The target is a RusA family crossover junction endodeoxyribonuclease from Lactobacillales, possibly a single domain of the protein. Enzymes of this family cut four-way DNA junctions.

Target sequence: MKFVIDIEPKPQARHRSTIKNGRISTYEDKEMKFWKKNLAYLINAQKPECWANCALKMVITFFIRPPQYISKVKKNQEALEAESMLVMVKPDLDNYEKALMDAINGICYYDDGQVAKKSARKIYSNNPRIEFEISKI

The site is a largely helical surface with adjoining loops, and the starting design is a 74-residue minibinder that meets it with two helices.

Starting sequence: GLQELLDDLAAVRRLIAFTGRPIRRLEADIANPRVPGDTRAAARDLRAEGVYDYPEDEREARELERQIAEVRAQ

Structure prediction before any mutation:
């Protein structure tokens, strides 16, 4: 299955400094949950298969909106349009992967442990999105 | 000053990207009869979970950009 999802990639939040009285009540936590639900909504609208009891391979590209110090430089425009500029700064790639894999649990697979093989990259693009392929091994 | 404006712009842009745009897409899907009925029902349920008042966030971002350009021109 191949997906092109028109959503701005969002990294999983990693800090817990806002946990109070055993609950998570930060704006960032609510924003993260809502984003994951919107990603799930967009994927479900494409009528995915949910695969059980098999090993899976994923190939993922995160298309990140460039910051202004990159996007406002004329010499960068060819690379941005070609989507050939790798992202070499935080947030880390594994945080983007975790957010995606959590959001598609119960949609593409029942357990993310089924993903036995995975590759991912993050690149700058003037058209932010997530593209991924998931296939049976 | 300038740093406060830059911080405000970054916050508005994050809100637009991660909440505002998704909500506008849900509203468009709800209103579009070409979207299947089960998909529109899911969109309505999810829209009800969104706590976001966005009537002028895009305009606010453009105004902050204008103010930043003005400060930098001084």
């Amino acid at each position: 299955m191949k997906f092109v999802i028109d959503i701005e990639p969002k990294p999983q939040a990693r800090h817990r400094s806002t946990i109070k009285n055993g609950r998570i009540s930060t704006y960032e936590d609510k924003e993260m949950k809502f984003w994951k639900k919107n990603l799930a909504y967009l994927i479900n609208a494409q009528k995915p298969e949910c695969w059980a009891n098999c090993a899976l391979k994923m190939v993922i590209t995160f298309f990140i909106r460039p910051p202004q110090y990159i996007s406002k430089v004329k010499k960068n425009q060819e690379a941005l349009e070609a989507e050939s500029m790798l992202v070499m700064v935080k947030p880390d790639l594994d945080n983007y992967e975790k957010a995606l894999m959590d959001a598609i649990n119960g949609i593409c697979y029942y357990d993310d442990g089924q993903v036995a093989k995975k590759s991912a990259r993050k690149i700058y693009s003037n058209n932010p999105r997530i593209e991924f392929e998931i296939s049976k091994i | 000053g300038l740093q406060e404006l830059l911080d405000d712009l970054a916050a508005v842009r994050r809100l637009i990207a991660f909440t505002g745009r998704p909500i506008r897409r849900l509203e468009a899907d709800i209103a579009n009869p070409r979207v299947p009925g089960d998909t529109r029902a899911a969109a309505r349920d999810l829209r009800a979970e969104g706590v976001y008042d966005y009537p002028e966030d895009e305009r606010e971002a453009r105004e902050l950009e204008r103010q930043i350009a003005e400060v930098r021109a001084q």

Initially, both binder helices lie against the target's Phe34, Asn38 and Tyr41, and salt bridges reach its Glu8, Glu31, Lys37 and Lys47. All structures and binding outcomes described here come from computation, not measurement. Each candidate is made from the best design so far and compared with it.

## Candidate 1: T39M

T39M ranks worse and is not kept. In the binder's second helix, Thr39 rests against the target's Tyr41, and the longer methionine also reaches Ala45. Elsewhere, binder Val51 gains contact with target Phe34, but binder Phe18 and Pro22 lose target Lys10 and Asn38, respectively. The extra bulk may shift the binder unfavorably.

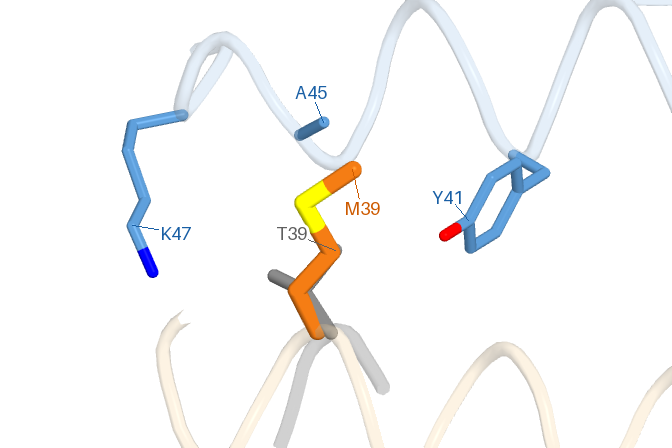
T39M beside target Tyr41, Ala45 and Lys47, with the old side chain gray, the new one orange and target residues blue. Dashes in these pictures mark polar contacts in a single prediction; some don't hold up in repeat predictions, and the text doesn't count them.

## Candidate 2: R13E/R21W

With R13E/R21W, predicted affinity decreases sharply, and the pair is dropped. In the first helix, Arg13 only grazes the target's Gln68, while Arg21 forms a salt bridge with its Glu8 despite lying near its Arg65. The candidate cannot be placed reliably on the target. Losing the bridge or accommodating tryptophan could be responsible, but so could the charge reversal at position 13.

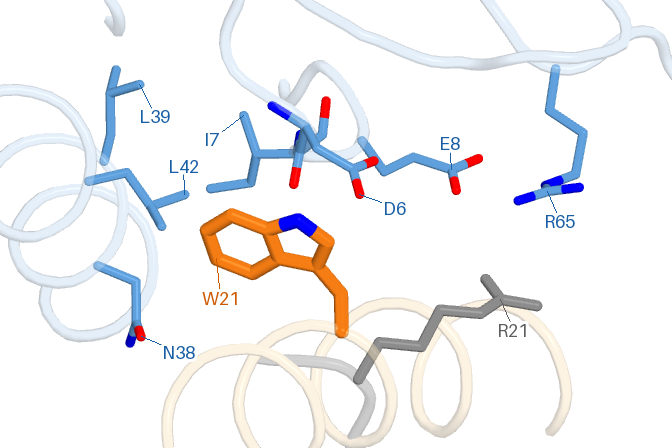
R21W, laid onto the earlier design's pose, near target Asp6, Glu8, Asn38, Leu42 and Arg65.

## Candidate 3: L26T

L26T makes the modelled interaction much weaker and is discarded. Leu26, in the first helix, lies against the target's Tyr41, and with threonine no dependable binding pose emerges. Shorter, more polar and less suited to a helix, threonine probably cannot replace leucine's hydrophobic cover of the ring.

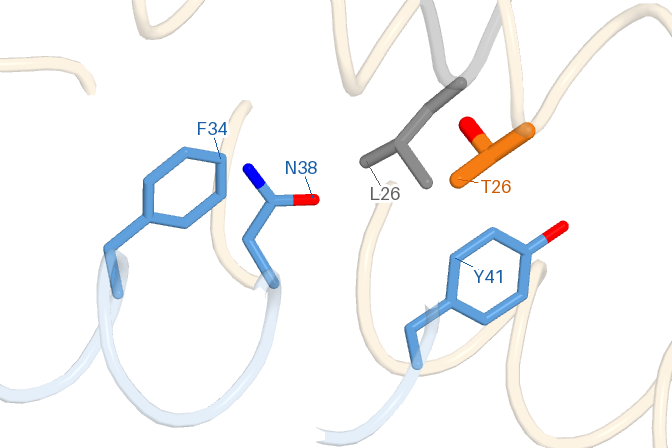
L26T with target Phe34, Asn38 and Tyr41.

## Candidate 4: D8E/E60R

D8E/E60R ranks better and becomes the best design so far. Neither original residue touches the target consistently. In the first helix, Glu8 now lies along the target's Arg23 and Tyr27, making a salt bridge to the former and a hydrogen bond to the latter. In the second, Arg60 also contacts Arg23, despite their like charges.

Binder Ala11 and Leu15 additionally meet target Ile24 and Tyr27, respectively. The interface thus extends along the target, although this comparison cannot divide the credit between the changes.

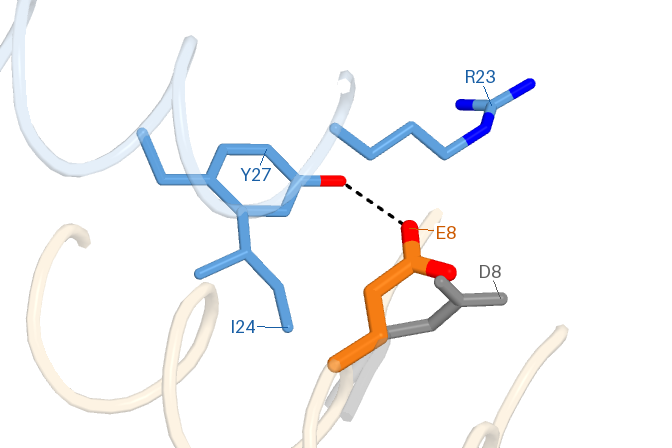
D8E near target Arg23, Ile24 and Tyr27, with the old binder laid onto the new pose.

## Candidate 5: G50L

Predicted affinity increases greatly with G50L, which is carried forward. Gly50, in the second helix, has no stable contact, whereas leucine settles against the target's Phe34. Binder Pro22 gives up that ring, and Leu46 gains contact with target Asn38. Leucine probably helps by burying aromatic surface, and it may also steady the helix relative to flexible glycine.

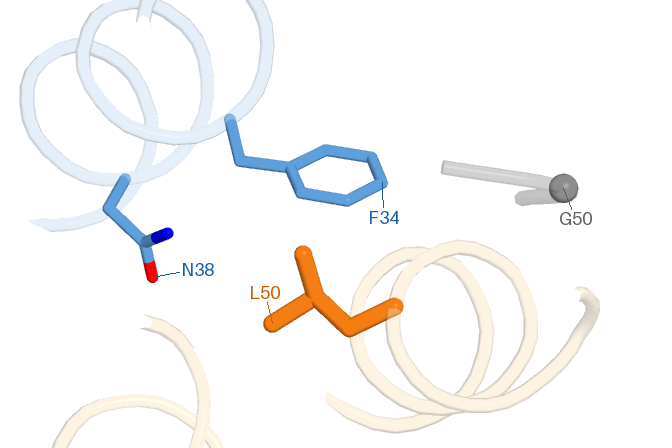
G50L near target Phe34 and Asn38, with the old binder laid onto the new pose.

## Candidate 6: D45A

D45A leaves the ranking essentially unchanged and is not adopted. Neither aspartate nor alanine at this second-helix position engages the target consistently, so removing the charge appears to matter little.

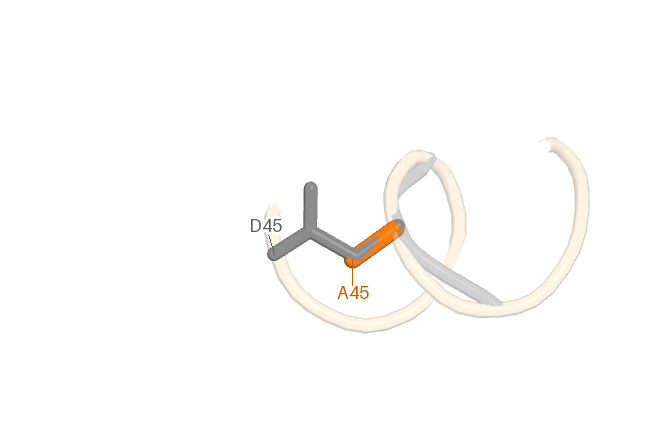
D45A, with no target residue close enough to be drawn.

## Candidate 7: T39S/L50H

T39S/L50H ranks far worse and is set aside. Thr39 now sits against the target's Tyr41 and Ala45, which the smaller serine only brushes. His50 still meets target Phe34 but offers a more polar surface than leucine. Binder Pro22 trades target Asn38 for Phe34, and binder Asp53 loses its salt bridge to target Lys30. Poorer hydrophobic contact at either changed position could explain the result.

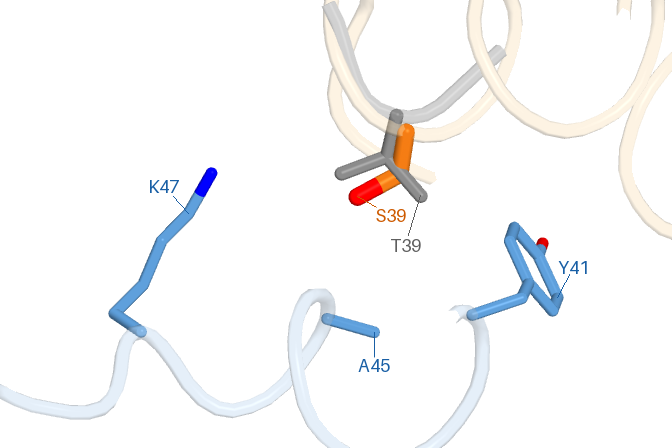
T39S with target Tyr41, Ala45 and Lys47.

## Candidate 8: D57T/R60Y

The modelled interaction gets much weaker with D57T/R60Y, so neither change is kept. In the second helix, Asp57 forms a salt bridge with the target's Lys30, whereas threonine merely skims its Tyr27. Tyr60 hydrogen-bonds to target Arg23 and lies against both it and Tyr27.

However, binder Glu8 loses its salt bridge and hydrogen bond to those same residues, and binder Ala11 leaves target Ile24. Tyrosine may be displacing a more useful partner, though the lost Lys30 bridge could also contribute.

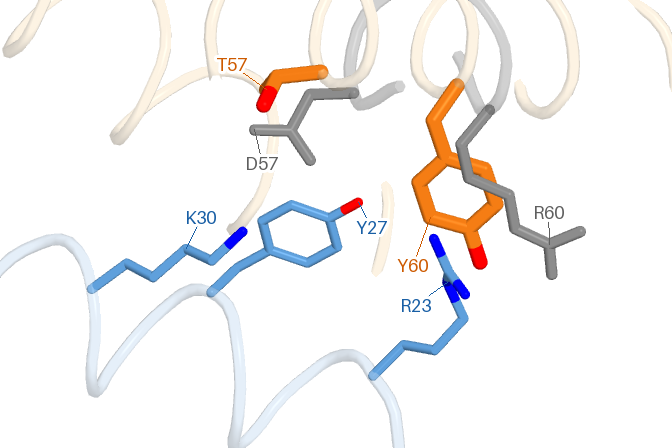
R60Y and D57T with target Arg23, Tyr27 and Lys30.

## Candidate 9: E8D

E8D causes a large decrease in predicted affinity, and glutamate stays. Binder Glu8 contacts the target's Arg23, Ile24 and Tyr27, with a salt bridge to the arginine and a hydrogen bond to the tyrosine. Aspartate has the same charge but is one methylene shorter and hardly reaches them. This reversal isolates position 8 and suggests that its length matters, at least with Arg60 present.

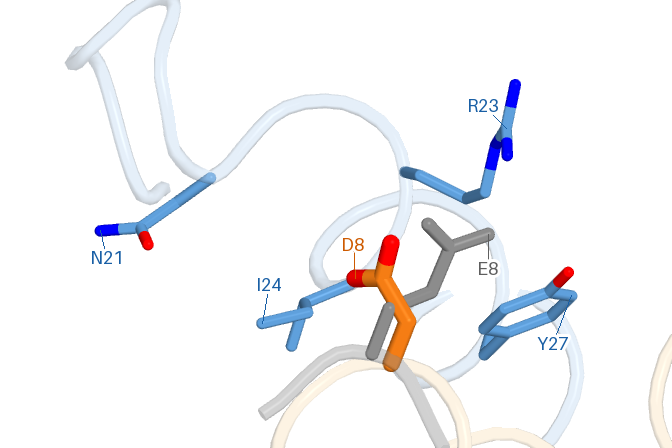
E8D with target Asn21, Arg23, Ile24 and Tyr27.

## Candidate 10: P22I

P22I strengthens the modelled interaction and joins the best design so far. Pro22, in the first helix, touches the target's Asn38, while isoleucine spans both Asn38 and Phe34. The gain comes even though binder Arg25 and Leu46 lose contact with target Leu42 and Asn38, respectively. Added hydrophobic cover of Phe34 is a plausible cause, as is restoring the backbone hydrogen-bond donor that proline lacks.

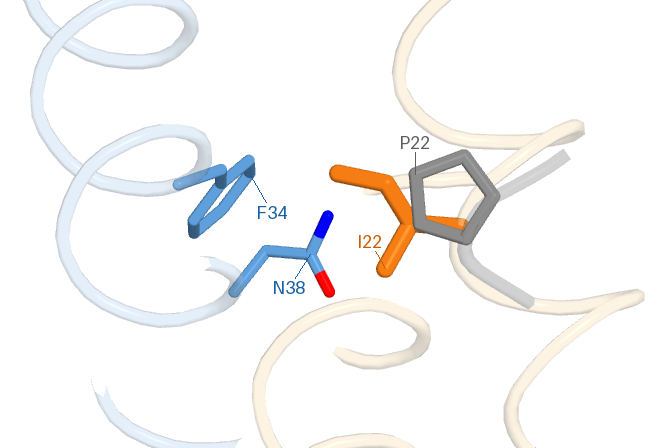
P22I with target Phe34 and Asn38.

## Candidate 11: F18H

F18H ranks about the same and is not retained. Phe18, in the first helix, nestles against the target's Glu31, Phe34 and Trp35. Histidine loses Phe34 but keeps the others and hydrogen-bonds to the Glu31 backbone. The new bond may offset the reduced hydrophobic contact.

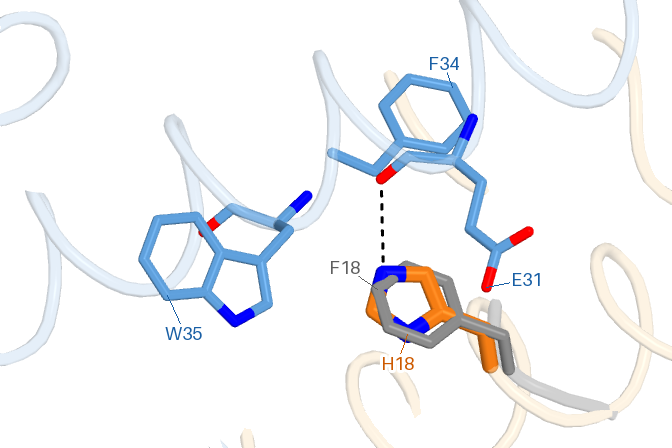
F18H with target Glu31, Phe34 and Trp35.

## Candidate 12: D38E

Predicted affinity holds steady with D38E, and aspartate remains. Either acid at this second-helix position forms a salt bridge with the target's Lys47. Unlike at binder position 8, length seems unimportant, perhaps because the flexible lysine can adjust.

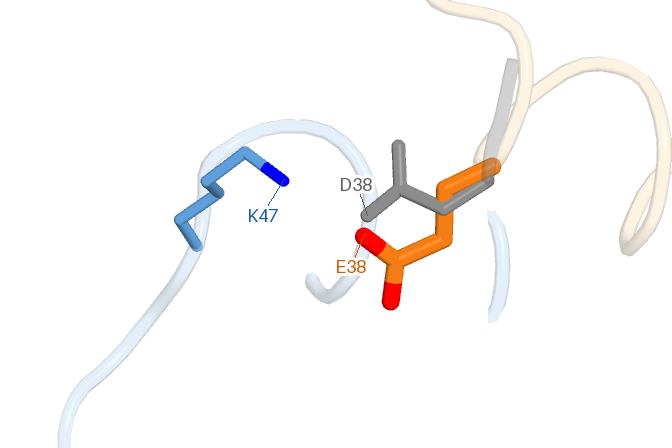
D38E with target Lys47.

## Candidate 13: E49Q

E49Q makes no appreciable difference to the modelled interaction and is left out. Glu49, in the second helix, lies along the target's Lys37 and forms a salt bridge with it. Glutamine hydrogen-bonds to the same lysine, suggesting that a neutral polar partner suffices.

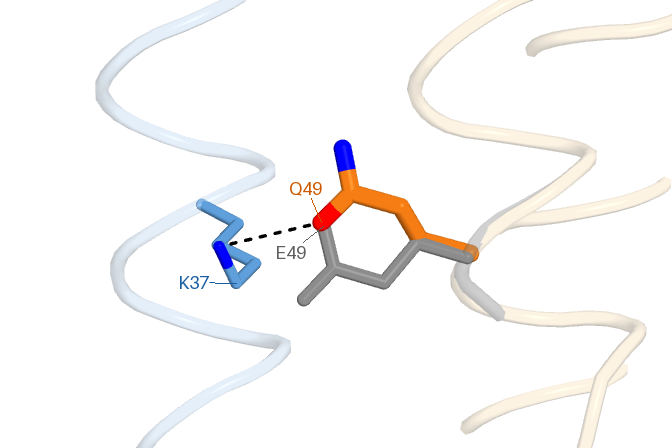
E49Q with target Lys37.

## Candidate 14: R14H/D57N

R14H/D57N ranks about level with the best design so far, which stands. In the first helix, Arg14's salt bridge to target Glu31 becomes a hydrogen bond from histidine. Asn57 gives up the bridge to target Lys30 and only grazes Tyr27. Elsewhere, binder Thr39 gains a hydrogen bond to target Lys47, and binder Glu49 meets target Phe34 as Ile22 leaves it.

Neither bridge appears essential, though the new contacts may compensate. This hints that R60Y caused the decline in candidate 8, but asparagine is an imperfect stand-in for threonine.

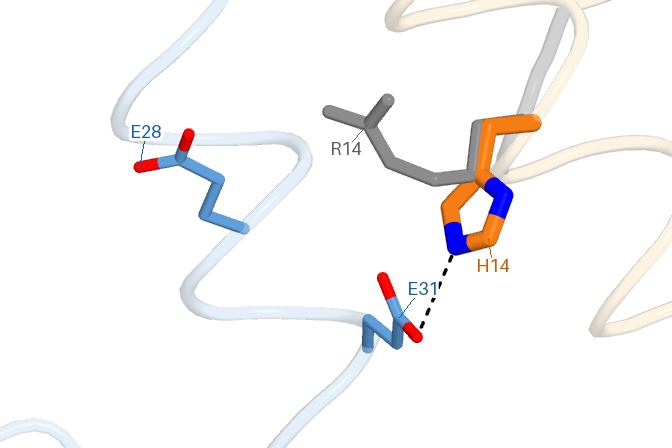
R14H with target Glu28 and Glu31.

## Candidate 15: V12L

With V12L, predicted affinity is virtually unchanged, so valine is kept. Both side chains rest on the target's Tyr27 from the first helix, and with leucine, binder Glu8 loses contact with target Ile24. The larger hydrophobic group brings no evident net benefit.

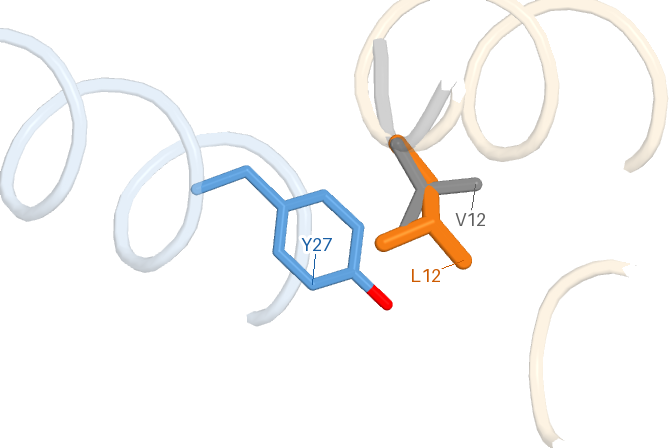
V12L with target Tyr27.

## Candidate 16: R25N

R25N leaves the modelled interaction about as strong as before and is not carried forward. Arg25, in the first helix, forms a salt bridge with the target's Asp6 and a hydrogen bond to its backbone. Asparagine makes no lasting contact, and the contacts alone do not explain why this costs so little.

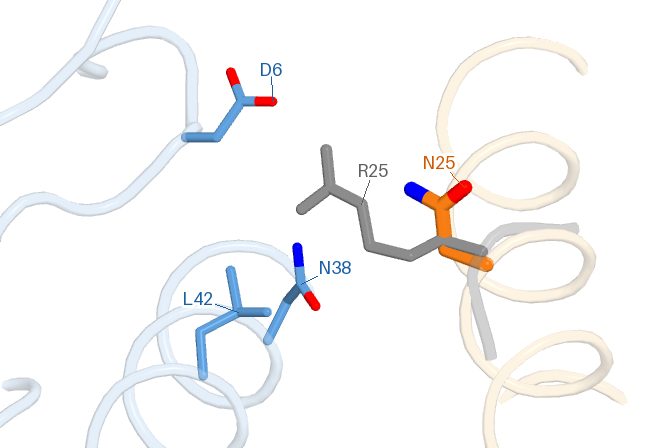
R25N with target Asp6, Asn38 and Leu42.

## The final design and the target's preferences

The best design overall is candidate 10, which carries D8E/P22I/G50L/E60R. It ranks far better than the starting design, and its interface is predicted with confidence.

Final sequence: GLQELLDELAAVRRLIAFTGRIIRRLEADIANPRVPGDTRAAARDLRAELVYDYPEDERRARELERQIAEVRAQ

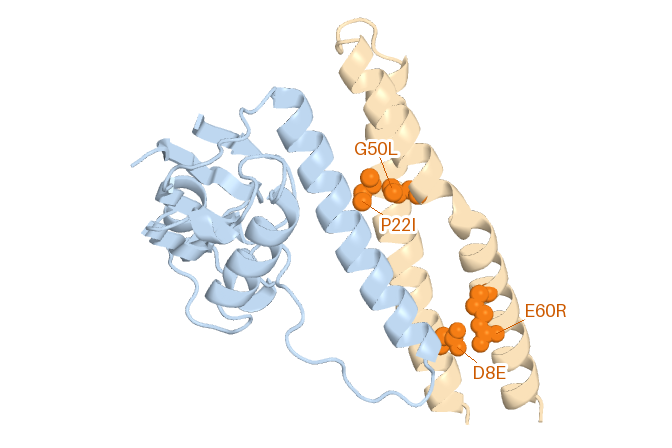
The whole final complex, with the target pale blue, the binder pale orange and side chains that differ from the start as orange spheres.

The predictions favor hydrophobic cover of the target's aromatic residues: binder Leu50 and Ile22 against Phe34, and Leu26 against Tyr41. Beside Tyr41, binder position 39 favors threonine over the bulkier methionine. At binder position 8, the preference is for an acid long enough to reach target Arg23 and Tyr27. Arg60 accompanies it, although its own value is untested.

The predictions argue against threonine at binder position 26, aspartate at 8, and a return to glycine at 50 or proline at 22. They also disfavor R13E/R21W, T39S/L50H and D57T/R60Y, each assessed only as a pair. Binder positions 12, 18, 25, 38, 45 and 49, along with 14 and 57 together, tolerate the alternatives tried. On this target, the models generally reward close hydrophobic fit and a well-placed glutamate more than they reward keeping every salt bridge.